Heavy- and light-chain swaps in an antibody Fv against a phage tail collar domain-containing protein

The target is a phage tail collar domain-containing protein from bacteria, and the sequence may be one domain of it.

Target sequence: MEAYIGTIQLFAGNYAPKDWAFCDGKLLNIRGNEAIFSIIGTQYGGDGHTTFALPNLPNVGDTRYIFCMVGIYPPRE

Starting antibody Fv, heavy then light chain, each numbered sequentially: VH: EVHLLESGGNLVQPGGSLRLSCAASGFTLSKNEMSWVRQAPGKGLEWVSGVFSSPDITDYADAVKGRFTITRDNSKNTLYLQMNSLRAEDTAIYYCAKYSLINGRFQLASWGQGTLVTVSS VL: DIQMTQSPSSLSASVGDRVTITCQASQDIEDYLAWYQQKPGKAPELRIYDADNLHTGVPSRFSGSGSGTDFTFTISSLQPEDIATYYCQQHEGLLSTFGPGTKVDIK

The structures and binding effects described here are all model predictions, so experiments might show something different.

1. The first mutant carried two swaps in the CDR-H3 loop of the heavy chain, G104R and F106N. In the starting design, heavy Gly104 only came near Glu34 and Ala35 of the target, while heavy Phe106 lay against target Glu34 and Ser38. Together the swaps were predicted to diminish binding greatly, so the starting design remained the current lead. The model did not settle on a placement for either new side chain, which leaves no new contacts to read. Losing the aromatic ring at 106 may have contributed, but the pair can't be separated here.

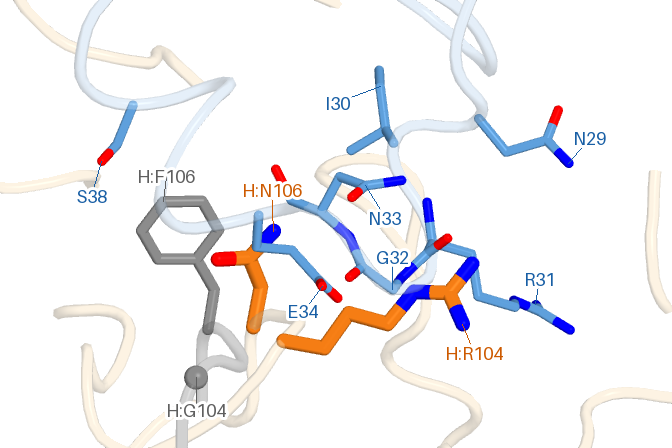
Heavy G104R and F106N, with the old side chains in gray, the new ones in orange and target residues, including Glu34 and Ser38, in blue. Each close-up shows one of several predicted models, with close polar atoms joined by dashes; the text counts only contacts that most of the models share.

2. Next came one swap on each chain: S53N in heavy CDR-H2 and Y32F in light CDR-L1. Heavy Ser53 hydrogen-bonded to target Arg76. Light Tyr32 packed against target Arg31 and hydrogen-bonded to the backbone of Gly32. This mutant was predicted to boost binding by a large margin, and it became the current lead with both swaps carried forward. Heavy Asn53 now hydrogen-bonded to the backbone of target Ser38, and light Phe32 kept its packing on Arg31 without the bond to Gly32. Nearby, heavy Asn32 picked up a hydrogen bond to Arg76, and heavy Phe52 spread onto Ser38 and Gly41, while heavy Lys31 no longer packed on Arg76. The longer, polar Asn probably suits the Ser38 backbone, though the credit has to be shared between the two swaps.

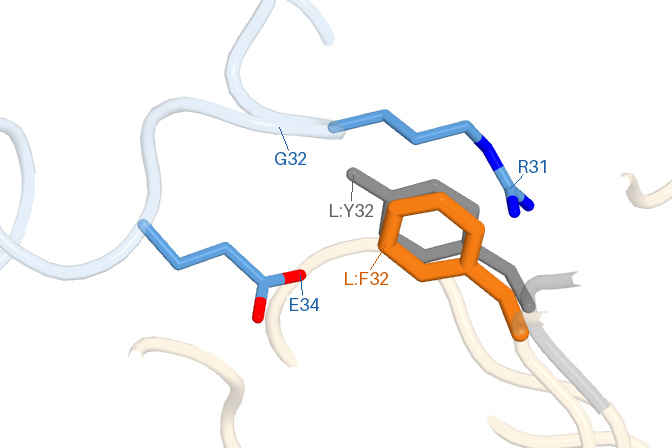
Light Y32F beside target residues Arg31, Gly32 and Glu34.

3. The third mutant was heavy T58I, also in CDR-H2. Thr58 sat at the edge of the interface, just within reach of target His49. The swap was predicted to diminish binding severely, and the lead from trial 2 stayed in place. Ile58 made no lasting contact with the target, so the direct contacts don't explain the size of the drop. The changes showed up elsewhere: heavy Asn32 lost its hydrogen bond to Arg76, heavy Asn53 lost its bond to the Ser38 backbone, and heavy Phe52 came off Gly41. Heavy Lys31 packed on Arg76 again, and light His91 gained a hydrogen bond to Glu34. One possible reading is that a greasy side chain at 58 disturbed its polar neighbors.

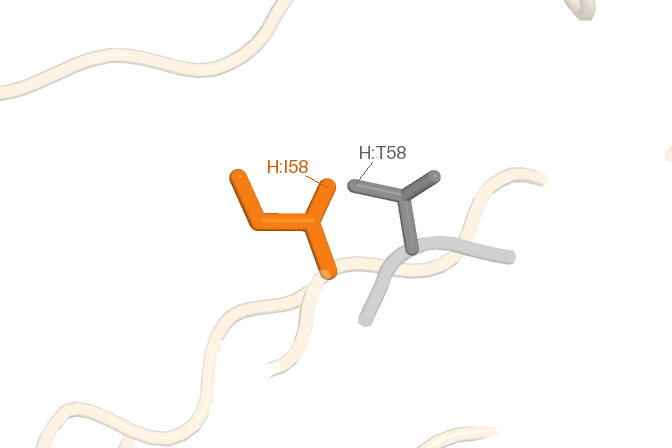
Heavy T58I, with no target residue close enough to be drawn.

4. Heavy N32Y changed a CDR-H1 residue that was hydrogen-bonded to target Arg76. This mutant was predicted to boost binding, and Tyr32 was carried forward in a new current lead. The tyrosine packed against both Arg76 and Glu77 and hydrogen-bonded to Glu77. Heavy Arg105 also came to rest on Glu34, while backbone hydrogen bonds to Glu34 from heavy Phe106 and light Gly93 disappeared. The likely advantage is that tyrosine offers a broad aromatic face as well as a hydroxyl, so it can engage two target residues at once.

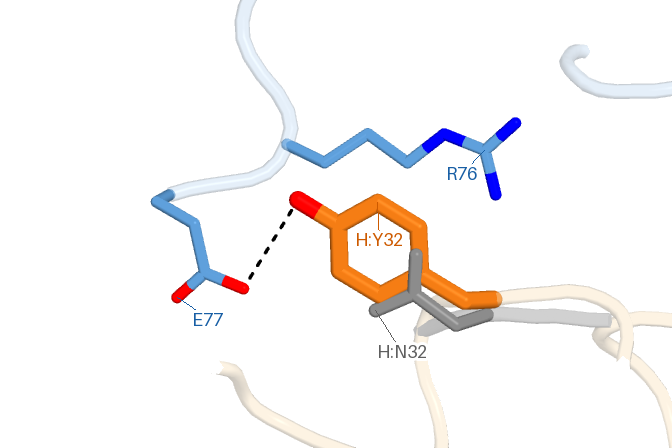
Heavy N32Y with target residues Arg76 and Glu77.

5. Heavy S100G fell in CDR-H3, at a residue with no steady contact to the target. It was predicted to leave binding about the same, and the current lead was kept. Gly100 touched nothing on the target either. That fits the result: a small side chain that isn't part of the interface can probably be removed at little cost.

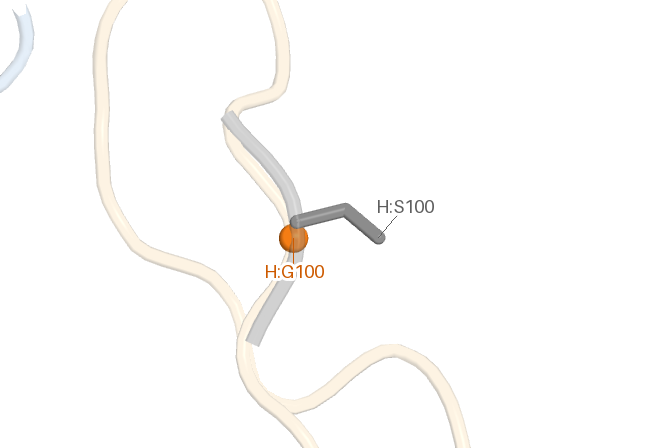
Heavy S100G, with no target residue close enough to be drawn.

6. The next mutant returned to position 106 with heavy F106M. In the current lead, Phe106 packed against target Glu34, Phe37 and Ser38. Swapping it for methionine was predicted to diminish binding, so phenylalanine stayed. Met106 still packed on Glu34 and its backbone hydrogen-bonded there, but it no longer reached Phe37 or Ser38. Heavy Leu101 and Arg105 also lost their packing on Glu34, although light His91 gained a hydrogen bond to it. Methionine is hydrophobic too, so the aromatic ring itself seems to matter at this spot.

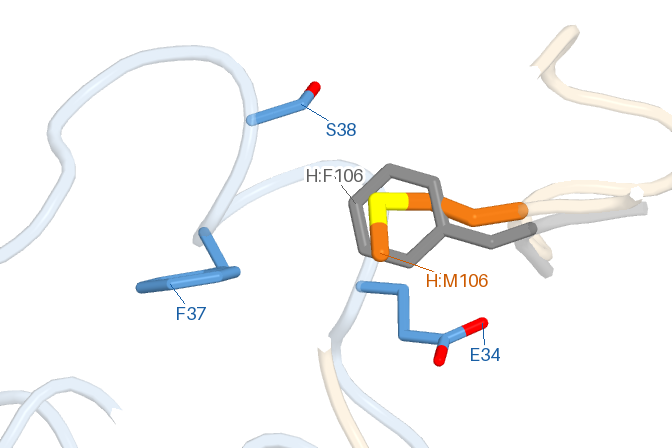
Heavy F106M near target residues Glu34, Phe37 and Ser38.

7. Heavy F106R placed a long, positively charged side chain at the same position, replacing the same Phe106 contacts with Glu34, Phe37 and Ser38. This one was predicted to diminish binding drastically, and the lead did not change. No dependable placement emerged for Arg106, so its contacts can't be described. On paper, a positive charge could have paired with Glu34, but that possibility evidently didn't make up for the lost ring in the model.

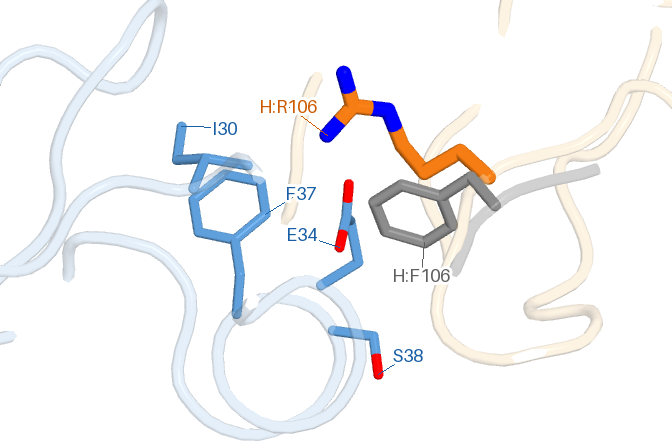
Heavy F106R with target residues Ile30, Glu34, Phe37 and Ser38.

8. Heavy D59I was a swap in CDR-H2, where Asp59 both hydrogen-bonded to target His49 and packed against it. The mutant was predicted to diminish binding by a wide margin, so Asp59 remained in the lead. Ile59 still packed on His49 but could not replace the hydrogen bond. Heavy Asn53 also lost its bond to the Ser38 backbone, and heavy Ile57 lost its packing on Phe37 and Gly48. New packing by heavy Lys31 on Glu77 and by light Phe32 on Glu34 did not compensate. Histidine is polar, and the missing polar partner is the most likely reason.

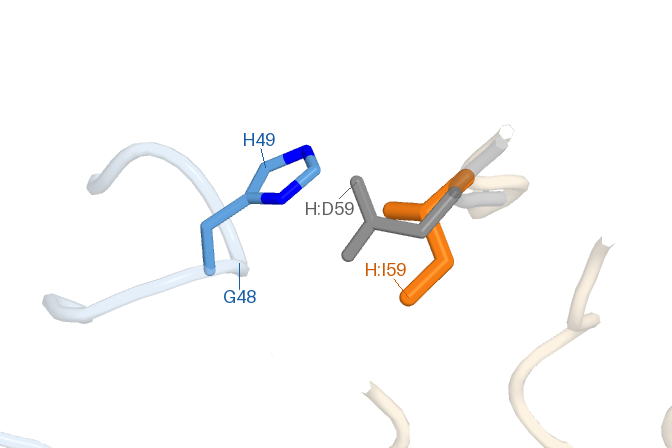
Heavy D59I beside target residues Gly48 and His49.

9. Heavy D59G tested the same position with no side chain at all, removing the hydrogen bond and the packing on His49 together. It was predicted to diminish binding, though less severely than isoleucine had, and the lead stood. Gly59 made no steady contact with the target. Both results at 59 are consistent with a useful aspartate–histidine hydrogen bond, and the comparison hints that a greasy side chain here may be worse than none.

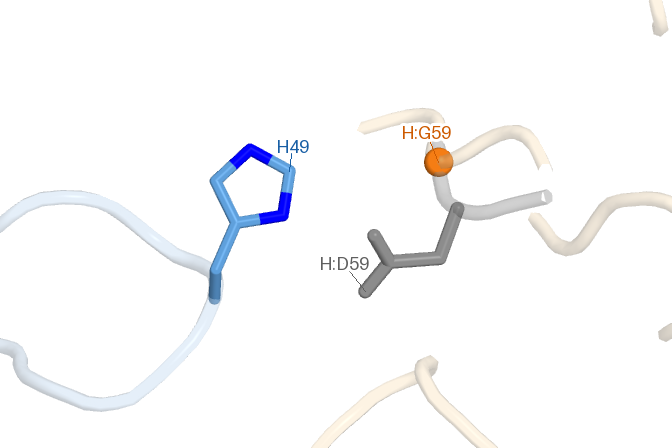
Heavy D59G near target residue His49.

10. Heavy L101Q replaced a CDR-H3 leucine that packed against target Glu34, Ala35 and Tyr73. The predicted effect was to diminish binding heavily, and Leu101 was retained. Gln101 hydrogen-bonded to Ser38 and packed on Ser38 and Tyr73, but it let go of Glu34 and Ala35. Heavy Tyr32 lost its hydrogen bond to Glu77, while heavy Phe106 (through its backbone) and light His91 each gained one to Glu34. A polar side chain is probably a poor trade for leucine next to Ala35, even with a new hydrogen bond.

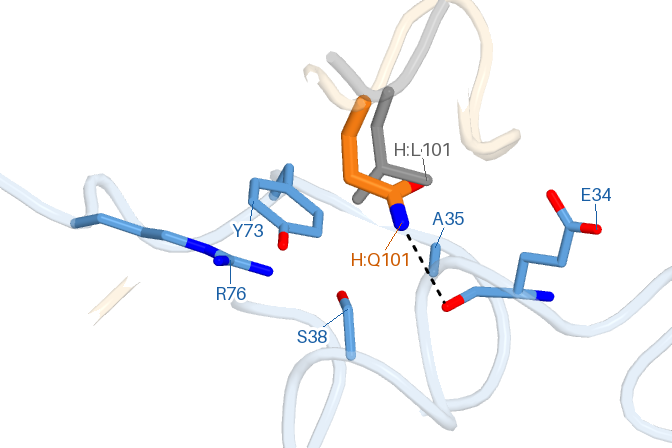
Heavy L101Q with target residues including Glu34, Ala35, Ser38 and Tyr73.

11. Heavy I57Q went into CDR-H2, at an isoleucine that packed on target Phe37, Thr42 and Gly48. This mutant was predicted to diminish binding, and the current lead kept Ile57. Gln57 hydrogen-bonded to Thr42, both to its side chain and to its backbone, but none of the old packing remained. The likely problem is that the two polar contacts did not make up for the hydrophobic ones, particularly against Phe37.

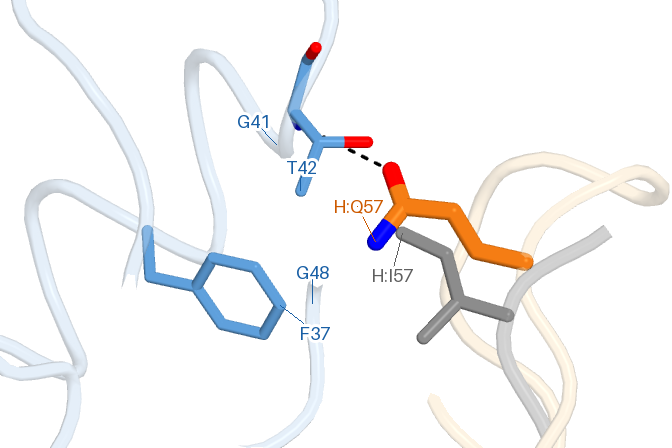
Heavy I57Q beside target residues Phe37, Gly41, Thr42 and Gly48.

12. Heavy G104L added a bulky side chain in CDR-H3 where Gly104 had only brushed target Glu34 and Ala35. It was predicted to diminish binding, leaving the lead as it was. Leu104 did pack on Ala35, yet heavy Ile57 lost its contacts with Phe37 and Gly48. The extra bulk may have shifted how the heavy chain sat, costing more than the new contact gave.

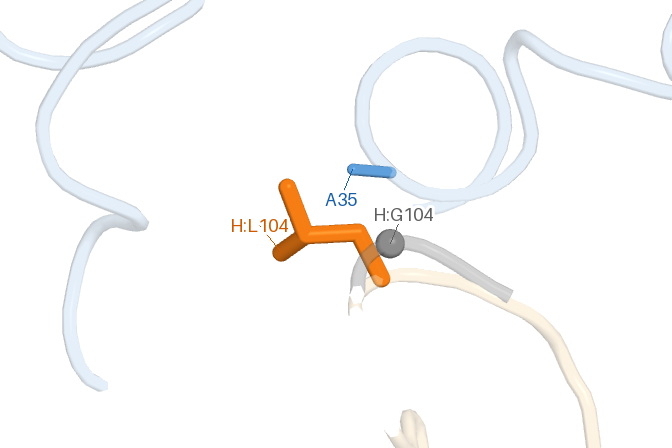
Heavy G104L near target residue Ala35.

13. Heavy L101F revisited the leucine that packed on target Glu34, Ala35 and Tyr73, this time with a larger hydrophobic side chain. The swap was predicted to diminish binding strongly, so Leu101 stayed. Phe101 packed on the same three residues, so the local contacts alone don't explain the drop. Farther away, heavy Thr28 lost a hydrogen bond to Glu77, and heavy Ile57 came off Phe37 and Gly48. Phenylalanine may simply be too large for this spot.

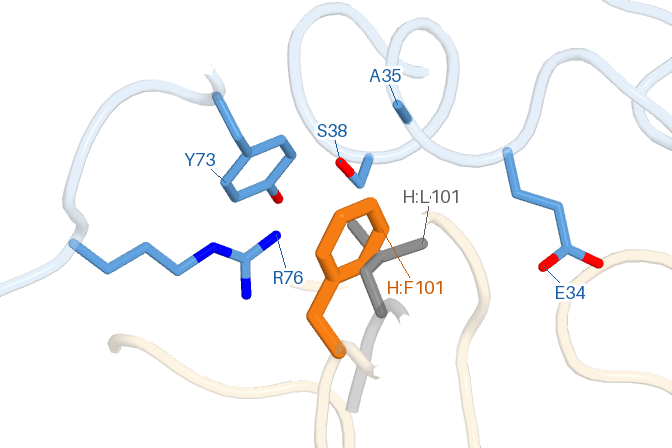
Heavy L101F with target residues including Glu34, Ala35 and Tyr73.

14. This mutant paired heavy Y32N in CDR-H1 with heavy F106M in CDR-H3. Tyr32 packed on target Arg76 and Glu77 and hydrogen-bonded to Glu77, while Phe106 packed on Glu34, Phe37 and Ser38. The pair was predicted to diminish binding greatly, and the lead was unchanged. Asn32 hydrogen-bonded only to Arg76. Met106 kept to Glu34, and heavy Leu101 and Arg105 lost their packing there; light Gly93 gained a backbone hydrogen bond to Glu34. F106M alone had a smaller predicted cost in the same lead, so losing the tyrosine probably added to it.

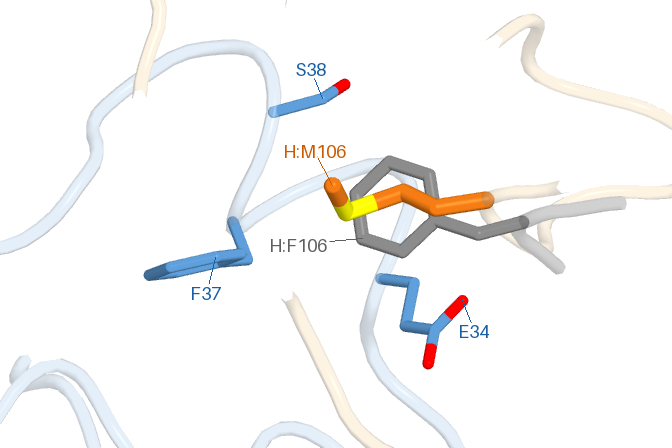
Heavy F106M from the double mutant, near target residues Glu34, Phe37 and Ser38.

15. Light E92D shortened an acidic side chain in CDR-L3 that packed on target Arg31. It was predicted to boost binding, and Asp92 was carried forward in the new current lead. Asp92 packed on Arg31 just as Glu92 had, and no other contact changed, so the contacts don't explain the gain. What can be said is that the swap preserved a negative charge beside a positively charged target residue.

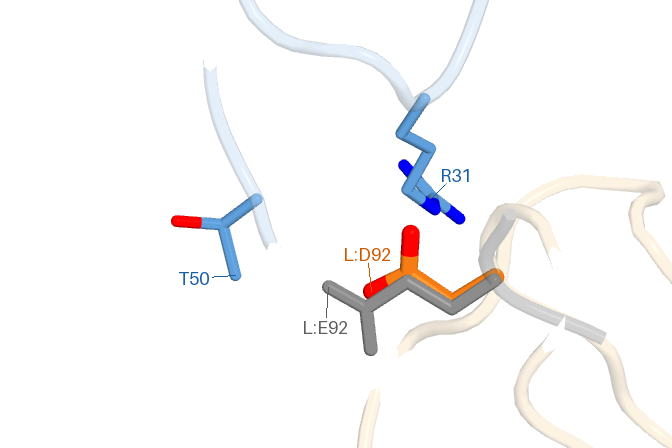
Light E92D with target residues Arg31 and Thr50.

16. Heavy G104N and heavy F106M were then combined in CDR-H3. Gly104 still only grazed target Glu34 and Ala35, and Phe106 still packed on Glu34, Phe37 and Ser38. The mutant was predicted to diminish binding sharply, so the lead with light Asp92 held. Asn104 packed on Ala35, but Met106 kept only Glu34, and heavy Leu101 and Arg105 moved off that residue. Light Gln90 and Asp92 gained hydrogen bonds to Arg31, while Asp92 also came close to Glu34, where like charges should repel. Losing the ring at 106 likely mattered, but this mutant doesn't show what Asn104 did.

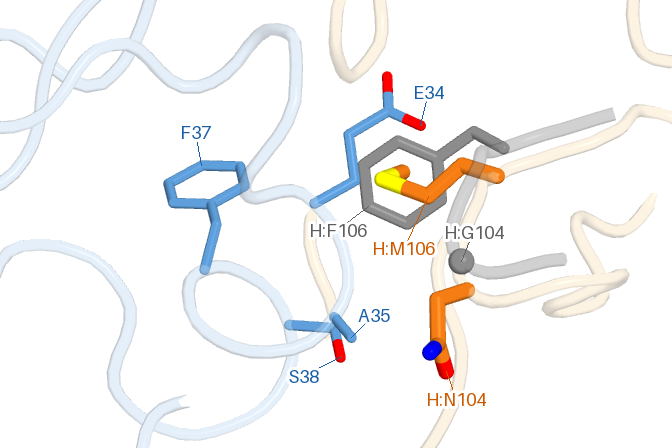
Heavy G104N and F106M beside target residues Glu34, Ala35, Phe37 and Ser38.

17. Heavy F106M was also made alone in the lead carrying light Asp92, again replacing the phenylalanine that packed on target Glu34, Phe37 and Ser38. It was predicted to diminish binding by a large amount, more than in the earlier lead with light Glu92, and Phe106 was kept. Met106 again held only Glu34, and heavy Leu101 and Arg105 lost their packing on it. Light Gln90 and Gly93 gained hydrogen bonds, to Arg31 and Glu34 respectively. Light Asp92 again sat near Glu34, and that repulsion may explain part of the larger loss.

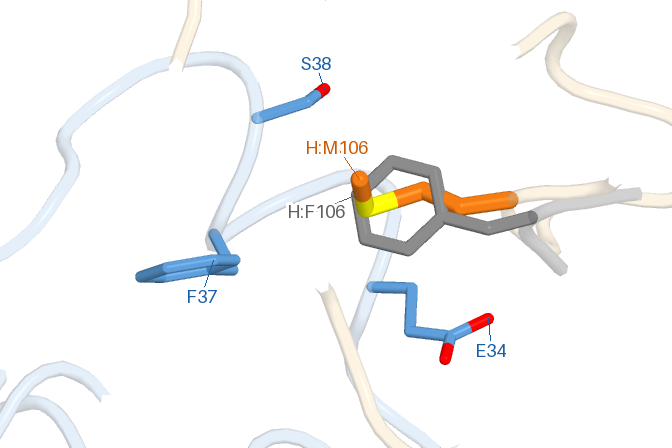
Heavy F106M in the lead with light Asp92, near target residues Glu34, Phe37 and Ser38.

The best design overall was therefore the lead from trial 15, carrying heavy N32Y and S53N with light Y32F and E92D. It was predicted to bind far better than the starting design.

Final antibody Fv, heavy then light chain: VH: EVHLLESGGNLVQPGGSLRLSCAASGFTLSKYEMSWVRQAPGKGLEWVSGVFNSPDITDYADAVKGRFTITRDNSKNTLYLQMNSLRAEDTAIYYCAKYSLINGRFQLASWGQGTLVTVSS VL: DIQMTQSPSSLSASVGDRVTITCQASQDIEDFLAWYQQKPGKAPELRIYDADNLHTGVPSRFSGSGSGTDFTFTISSLQPEDIATYYCQQHDGLLSTFGPGTKVDIK

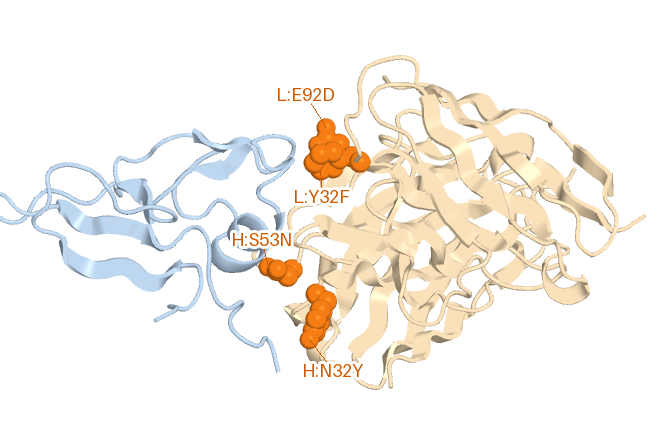
The whole final complex, with the target in pale blue, the binder in pale orange and the side chains that differ from the start as orange spheres.

What this target wants from a binder, going by the predictions:

The heavy chain carries most of the interface. At 106, the predictions favor phenylalanine against Glu34, Phe37 and Ser38; methionine and arginine each fell short alone, and asparagine did so alongside a second swap. At 101, they favor leucine, since both a polar and a larger aromatic replacement did much worse. Isoleucine at 57 appears to earn its place through hydrophobic packing, and aspartate at 59 through its hydrogen bond to His49.

At the Arg76 and Glu77 end, tyrosine at heavy 32 is favored over asparagine. Heavy Glu33 forms a salt bridge with Arg76 and looks worth keeping, although it was never varied. Asparagine at heavy 53 and phenylalanine at light 32 arrived together, so their separate value is unknown.

Around Arg31, the light chain offers acidic side chains at 30 and 92, which suits a positive charge. Aspartate is favored over glutamate at 92, for reasons the contacts don't show.

The predictions advise against adding bulk at heavy 104, where leucine alone was unfavorable, and against isoleucine at heavy 58. Heavy 100 tolerated glycine and looks like a freer position.